The target was a TlpA family protein disulfide reductase from Alphaproteobacteria.

Target sequence: MARFKLAAPRKPMPDLEFLDADDKPMHLADLTGKVRLINLWATWCAPCVKEMPSLDRLQAALPKDQFLVLPISLDGPSKAKVAPFYRERKLDHLGIYFDKGRKAMSVLDVSLLPTSILVDRGGREVGRLEGDADWDAPEAIALIKAAM

Starting nanobody, numbered sequentially along the chain: QVQLVETGGGLVQAGGSLRLSCAASGRTLSDDFMAWFRQAPGTEREFVALIAYNGFSFYADSVKGRFVISRDNDKNMAYLQMNSLKSEDTAIYYCGATRIIPFRESERVKVIDYWGQGTQVTVSS

Structure prediction before any mutation:
Amino acid sequence: MARFKLAAPRKPMPDLEFLDADDKPMHLADLTGKVRLINLWATWCAPCVKEMPSLDRLQAALPKDQFLVLPISLDGPSKAKVAPFYRERKLDHLGIYFDKGRKAMSVLDVSLLPTSILVDRGGREVGRLEGDADWDAPEAIALIKAAM
Amino acid sequence: QVQLVETGGGLVQAGGSLRLSCAASGRTLSDDFMAWFRQAPGTEREFVALIAYNGFSFYADSVKGRFVISRDNDKNMAYLQMNSLKSEDTAIYYCGATRIIPFRESERVKVIDYWGQGTQVTVSS
Repeated sequence: MARFKLAAPRKPMPDLEFLDADDKPMHLADLTGKVRLINLWATWCAPCVKEMPSLDRLQAALPKDQFLVLPISLDGPSKAKVAPFYRERKLDHLGIYFDKGRKAMSVLDVSLLPTSILVDRGGREVGRLEGDADWDAPEAIALIKAAM
Repeated sequence: QVQLVETGGGLVQAGGSLRLSCAASGRTLSDDFMAWFRQAPGTEREFVALIAYNGFSFYADSVKGRFVISRDNDKNMAYLQMNSLKSEDTAIYYCGATRIIPFRESERVKVIDYWGQGTQVTVSS
């Protein structure tokens, strides 16, 4: 069972450039004011796929003006691969995002998939979880509400 | 090097109240989750309540609405206000602290990094 490890102390996140569903650039720093759960994943990663429905339920359970799940796909910047995956699994509450230039793992110091990083409203890392999890578990919701 | 010391236990009549305190020393635990567990004779240690560093709290179903967890980060303290006590609340109560949050009930006790010695709460009928 994956275990969420709190950062102590919290540290500013490095800025990450990534892409939205239309291949437009986004920066993590531009999302200040929301608690963010960054999830690095790929369609070829079985444990990533296993947890995605729970991430969708988590997003649905919390106010969207305060909390955002960012599932950043490492499949390459192609909606054609990821969008059918979302439709098949009815991921109705999650946005589609792509890594740019294969940089997210190195920028975020991530060595395995899936990895999820919780970021507070001010852009500091609250902690991270390596591996898959049930993100709509009461503990997960409590953790995220504590960051809000 | 971290030490947790519980106080405030004792004997109380059913329907009464007690307030437990947990004093931490060795380092500041303001970034930690703090929790209360309890253990009755012949049972496993069970989760009671947890409080995050910013005051958000989470309770076991058996105590929800009766118990209130709180903390004072300036004093490095956590508290458990226990109201409407029942005989089934009789147990040794332990304070714990952790920076690892499991997403399964069965893992809650296993991730605690620091435990207190416990304080006895006895609820008489």

All structures and binding changes described here came from computational prediction, and none was measured.

## Trial 1: position 53

Y53W, in the binder's CDR2, was predicted to bind better than the starting design. Tyr53 had hydrogen-bonded to the target's Arg10 and rested against that residue and Ala146. Trp53 gave up Arg10 in this model but reached the target's strand residues Leu6 and Val126, stayed against Ala146 and formed a hydrogen bond to its backbone. The larger indole ring probably covered this nonpolar patch more fully while still offering a hydrogen-bond donor. The edit was kept, and this design became the baseline.

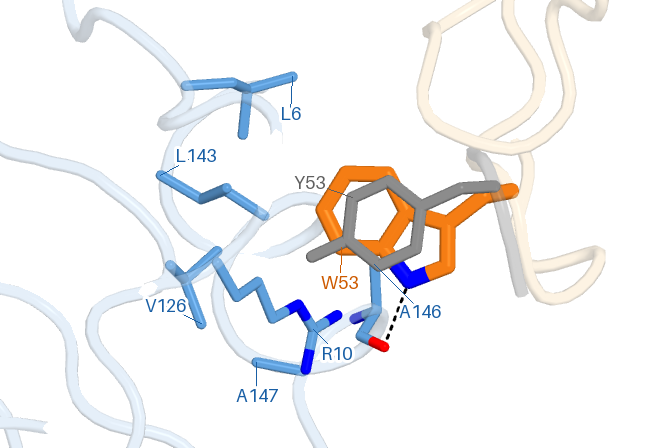
Y53W among target residues including Leu6, Arg10, Val126 and Ala146, with the old side chain in gray, the new one in orange and the target in blue. Only one of the repeated predictions is pictured each time, with dashes for its possible hydrogen bonds; only those that persist from model to model count as bonds in the text.

## Trial 2: position 101

With I101F, in CDR3, computed binding went down. Ile101 had made a backbone-to-backbone hydrogen bond with the target's Phe4 and lain against Phe4 and Glu139. Phe101 preserved all of this and also reached Leu143. Elsewhere, however, the binder's Phe58 lost touch with the target's Ala142, and the binder's Phe103 with Glu139. Fitting the ring into this version of the loop may have cost more than the new contact returned. The baseline kept Ile101.

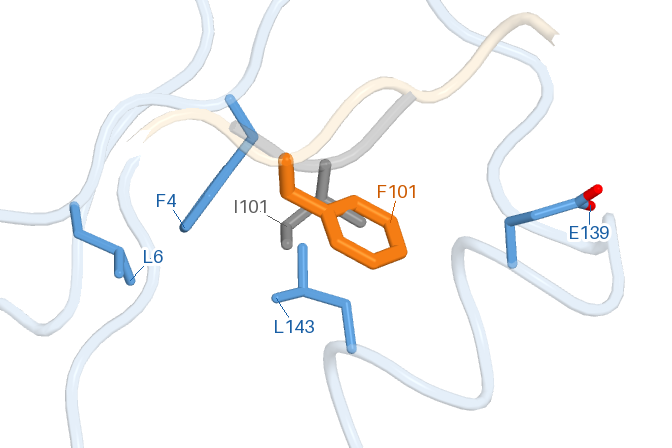
I101F beside the target's Phe4, Leu6, Glu139 and Leu143.

## Trial 3: position 103

The calculation strongly disfavored F103Y, in CDR3. Phe103 had sat in a largely hydrophobic pocket formed by the target's Phe4, Leu129, Ala133, Trp135, Glu139, Ala140 and Leu143, with its backbone hydrogen-bonded to that of Ala2. The tyrosine variant could not be placed reliably on the target, so there were no new contacts to compare. A snug, nonpolar pocket would plausibly offer an added hydroxyl neither room nor a partner. The edit was dropped.

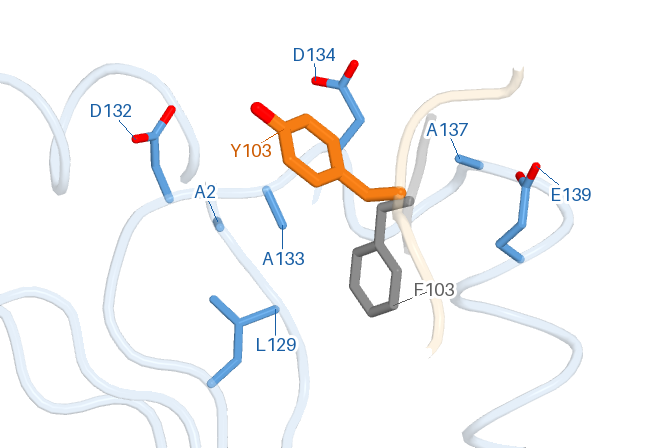
F103Y with target residues including Ala2, Leu129, Ala133 and Glu139.

## Trial 4: position 56

F56L, in CDR2, was expected to hurt binding. Phe56 had lain against Ala142 and Lys145 on the target's C-terminal helix. Leu56 touched both and added Ala146, so lost partners did not explain the result. A flat aromatic ring may cover this stretch of helix, including the long aliphatic stem of the lysine, better than a branched side chain does. Phe56 stayed in the baseline.

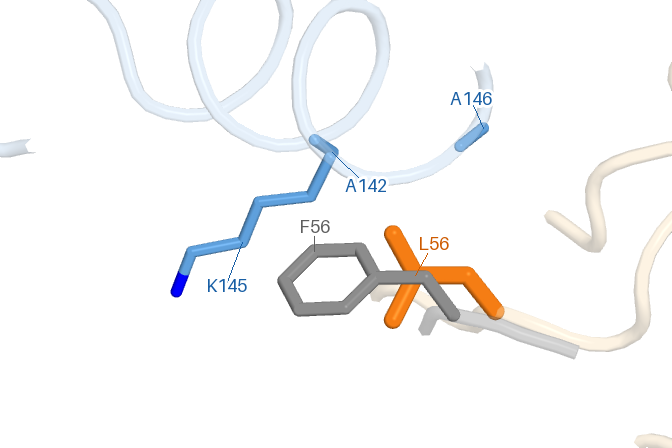
F56L next to the target's Ala142, Lys145 and Ala146.

## Trial 5: position 103

F103T was predicted to destabilize the complex severely, and the variant yielded no trustworthy binding arrangement. Threonine is small and polar, and would probably leave much of the pocket around the target's Leu129, Trp135 and Leu143 empty. Together with the tyrosine result, this suggested that the site needed both the bulk of phenylalanine and its wholly nonpolar ring. The baseline was unchanged.

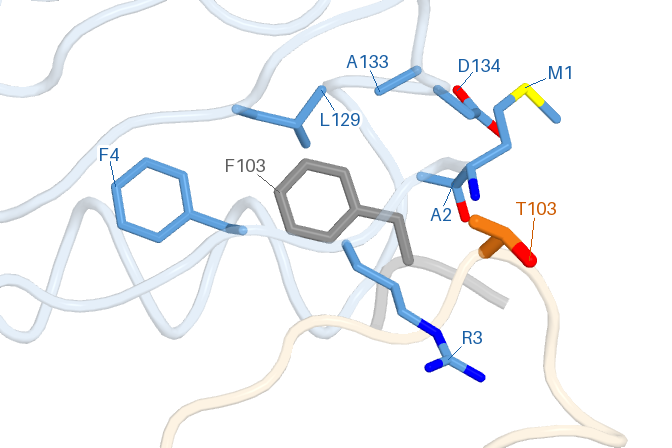
F103T laid onto the earlier design's pose, near target residues including Ala2, Phe4, Leu129 and Ala133.

## Trial 6: position 56

Computed binding went up with F56Y. Tyr56 retained the contacts that phenylalanine had made with the target's Ala142 and Lys145, and extended to Ile141. The gain came even though the binder's Phe33, in CDR1, lost contact with the target's Leu6, and the binder's Asn54 lost its hydrogen bond to the backbone of Ala146. Tyrosine preserved the ring that leucine had lacked, and its hydroxyl was probably easier to accommodate on the helix surface than in a pocket. Tyr56 joined Trp53 in the baseline.

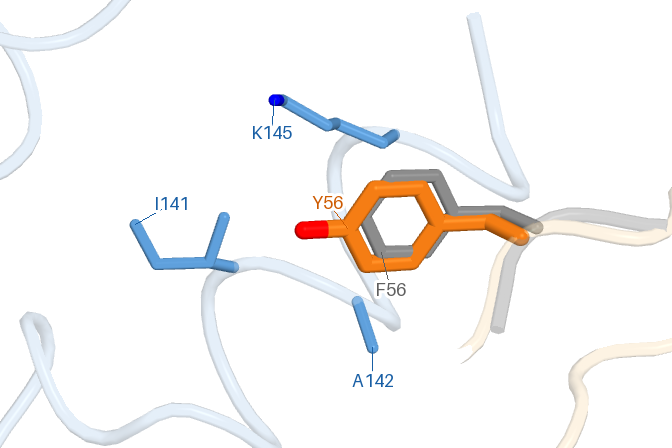
F56Y alongside the target's Ile141, Ala142 and Lys145.

## Trial 7: position 102

P102A, in CDR3, was favored by the calculation. Pro102 had only grazed the target's Ala2 and Glu139, and Ala102 was similarly peripheral, brushing Arg3 and Glu139. The binder's Phe33 regained its contact with the target's Leu6. Direct contacts at position 102 explained little, but removing proline's backbone constraint may have let the loop seat the neighboring residues 101 and 103 more comfortably. The edit was carried forward.

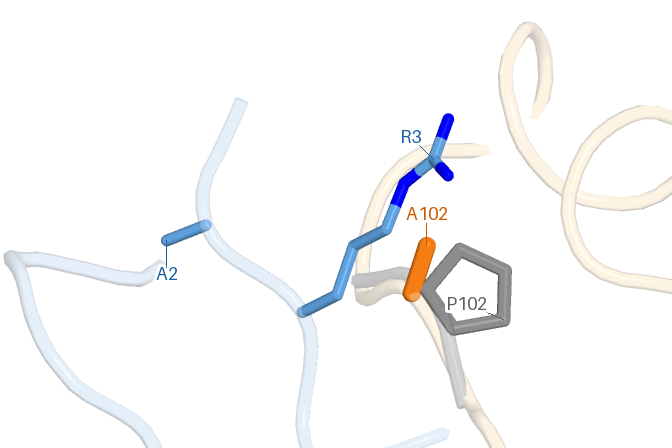
P102A near the target's Ala2 and Arg3.

## Trial 8: position 110

K110N, in CDR3, left predicted binding essentially unchanged. Lysine and asparagine alike made only glancing contact with the target's Arg3. Within the binder, the positive charges of Arg104 and a nearby residue were no longer close together, while Phe33 lost contact with the target's Leu143. Position 110 appeared too marginal for this edit to matter alone, and the baseline retained Lys110.

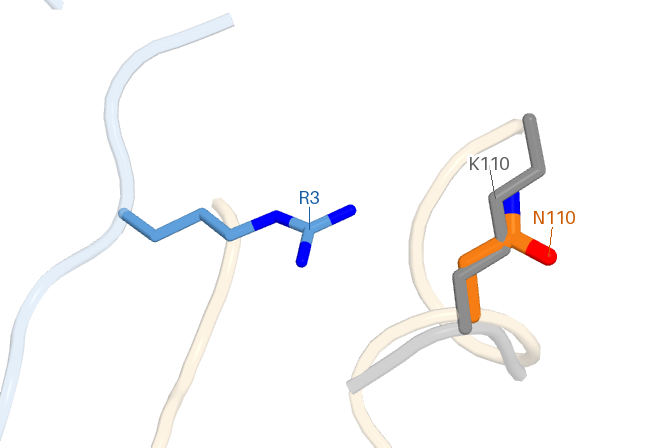
K110N and the target's Arg3.

## Trial 9: position 101

The I101R variant was predicted to bind much worse. Arg101 held on to the backbone hydrogen bond with the target's Phe4 and still touched Glu139, but it no longer nestled against Phe4 as isoleucine had, and no salt bridge to Glu139 appeared. The binder also lost the Phe33 contact with the target's Leu143, and the hydrogen bonds from Trp53 and Asn54 to the backbones of the target's Ala146 and Lys145, respectively. An unpaired charge in mostly nonpolar surroundings was a likely cost. The edit was discarded.

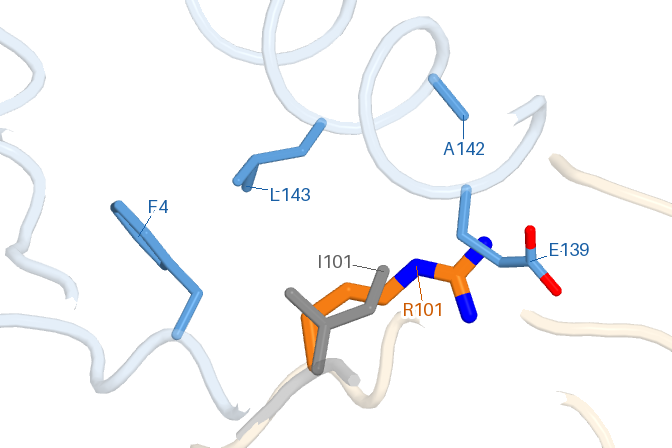
I101R among the target's Phe4, Glu139, Ala142 and Leu143.

## Trial 10: position 56

Y56L was disfavored by the calculation. Tyr56 had spanned the target's Ala142 and Lys145 in the baseline, whereas Leu56 reached only Ala142. The binder's Phe103 gained a backbone hydrogen bond with the target's Ala2, but the Phe33 contact and CDR2 hydrogen bonds lost in trial 9 disappeared here too. Leucine had now fallen short of both phenylalanine and tyrosine, which supported a preference for a ring at this position. Tyr56 remained.

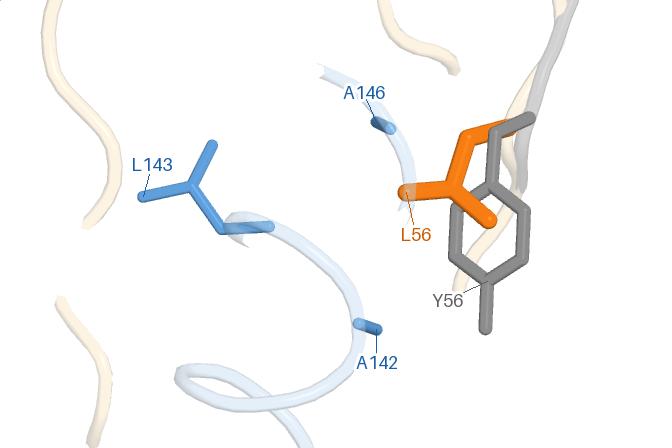
Y56L with the old binder laid onto the new pose, beside the target's Ala142, Leu143 and Ala146.

## Trial 11: position 53

Computed binding fell sharply with the reversion W53Y. Trp53 had bridged the target's Leu6, Val126 and Ala146 and hydrogen-bonded to the Ala146 backbone, and without it the model could not settle on a dependable complex. The starting design had adopted a defined pose with Tyr53, so tyrosine was not inherently incompatible with the site. The edited binder may have come to rely more heavily on the larger ring. The baseline kept Trp53.

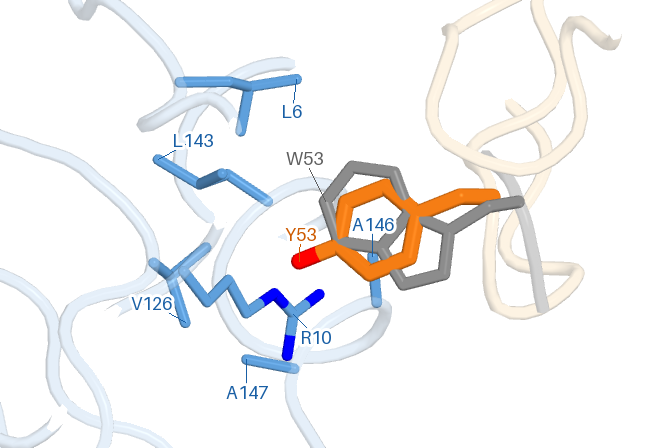
W53Y laid onto the earlier design's pose, with target residues including Leu6, Arg10, Val126 and Ala146.

## Trial 12: position 99

R99K, in CDR3, was expected neither to help nor to hurt appreciably. Like Arg99, Lys99 made a backbone-to-backbone hydrogen bond with the target's Leu6 and leaned against Leu6 and Ala8. The only loss was between the binder's Phe33 and the target's Leu143. This position seemed to work through its main chain and a long aliphatic stem, which both residues supply. Arg99 was left in place.

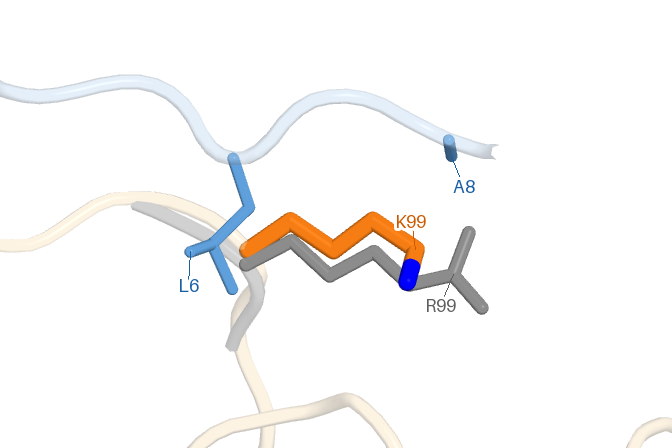
R99K beside the target's Leu6 and Ala8.

## Trial 13: positions 52 and 111

Together, A52E in CDR2 and V111A in CDR3 were predicted to destabilize the complex greatly. Ala52 had sat against the target's Ala146, and Val111 against the target's Arg3. No reliable bound structure emerged for the variant. Glutamate may have forced bulk and charge against the helix, and alanine may have withdrawn support from Arg3, but neither edit was tested alone, so the loss could not be assigned. Both were dropped.

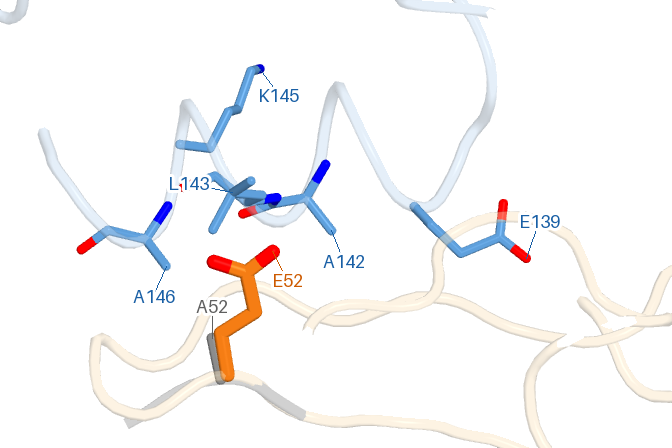
A52E laid onto the earlier design's pose, near target residues including Ala142, Leu143, Lys145 and Ala146.

## Trial 14: position 105

With E105N, in CDR3, the binder was predicted to bind worse. Both side chains merely skimmed the target's Glu139, so removing a negative charge near it brought no evident benefit. The binder's Trp53 gained contact with the target's Arg10, and Tyr56 with Ala146, while the Phe33 contact and CDR2 hydrogen bonds lost in trial 9 were again absent. The contacts at position 105 did not account for the decline. Glu105 was retained.

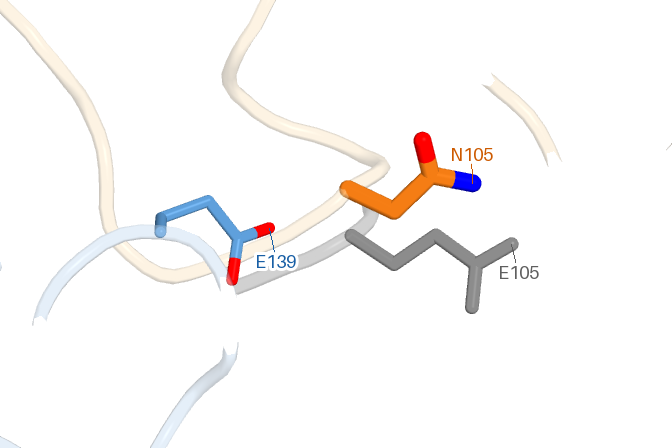
E105N next to the target's Glu139.

## Trial 15: positions 101 and 110

I101F combined with K110N was predicted to stabilize the complex. Phe101 kept the backbone hydrogen bond to the target's Phe4 and the contact with Glu139, and traded side-chain contact with Phe4 for Leu143. Asn110, like lysine, only brushed Arg3. The binder's Phe103 gained both a backbone hydrogen bond and close contact with the target's Ala2, and Tyr56 reached Ala146. The losses elsewhere matched those in trials 9, 10 and 14, so they were evidently a poor guide to outcome.

K110N alone had been neutral on this baseline, and I101F alone had been disfavored before Tyr56 and Ala102 were present. The neighboring alanine might have helped the loop accommodate the ring, or the paired edits might have depended on each other. Both were kept.

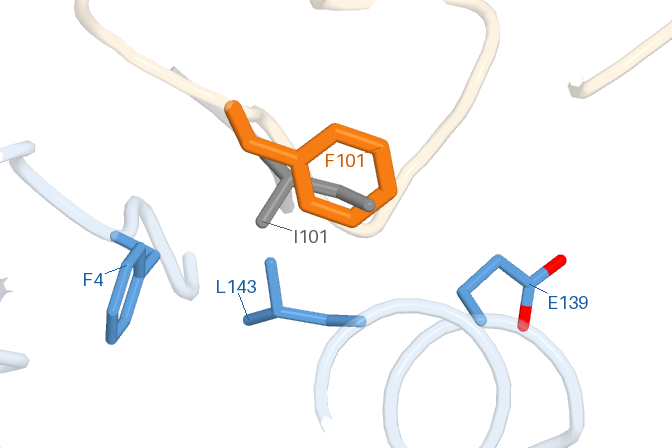
I101F with the target's Phe4, Glu139 and Leu143.

## The final design

The best design overall carried Y53W, F56Y, I101F, P102A and K110N. It was predicted to bind far better than the starting nanobody, with a confidently modelled interface.

Final sequence: QVQLVETGGGLVQAGGSLRLSCAASGRTLSDDFMAWFRQAPGTEREFVALIAWNGYSFYADSVKGRFVISRDNDKNMAYLQMNSLKSEDTAIYYCGATRIFAFRESERVNVIDYWGQGTQVTVSS

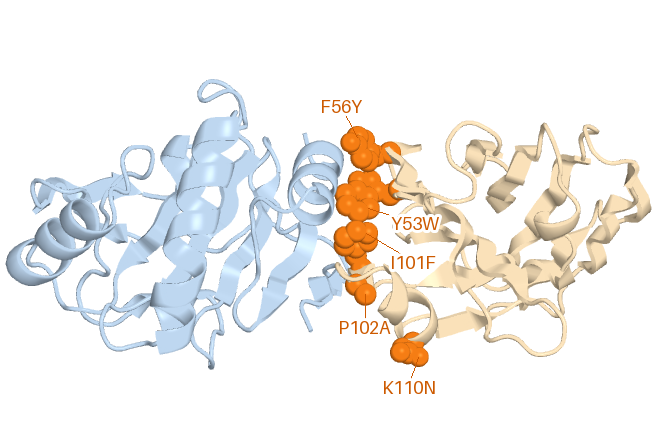
The whole final complex, with the target in pale blue, the binder in pale orange and the side chains that differ from the start as orange spheres.

## What this target wants

The predictions favored a binder that set aromatic side chains against the target's C-terminal helix and the nonpolar surfaces beside it. Position 103 needed phenylalanine in the pocket lined by the target's Leu129, Ala133, Trp135, Ala140 and Leu143. Position 53 did best with tryptophan across Leu6, Val126 and Ala146. Position 56 preferred a ring, especially tyrosine, over Ala142 and Lys145.

CDR3 also gripped the target's N-terminal segment through backbone hydrogen bonds, from binder positions 99, 101 and 103 to Leu6, Phe4 and Ala2, supported by a salt bridge from the binder's Glu107 to the target's Arg3. Position 101 suited a hydrophobic residue, with phenylalanine favored only in the design that also held Tyr56, Ala102 and Asn110. Alanine was preferred to proline at 102, while 99 accepted arginine or lysine and 110 lysine or asparagine.

The calculations argued most strongly against tyrosine or threonine at 103, arginine at 101, a return to tyrosine at 53, and A52E paired with V111A. Leucine at 56 and asparagine at 105 were also disfavored.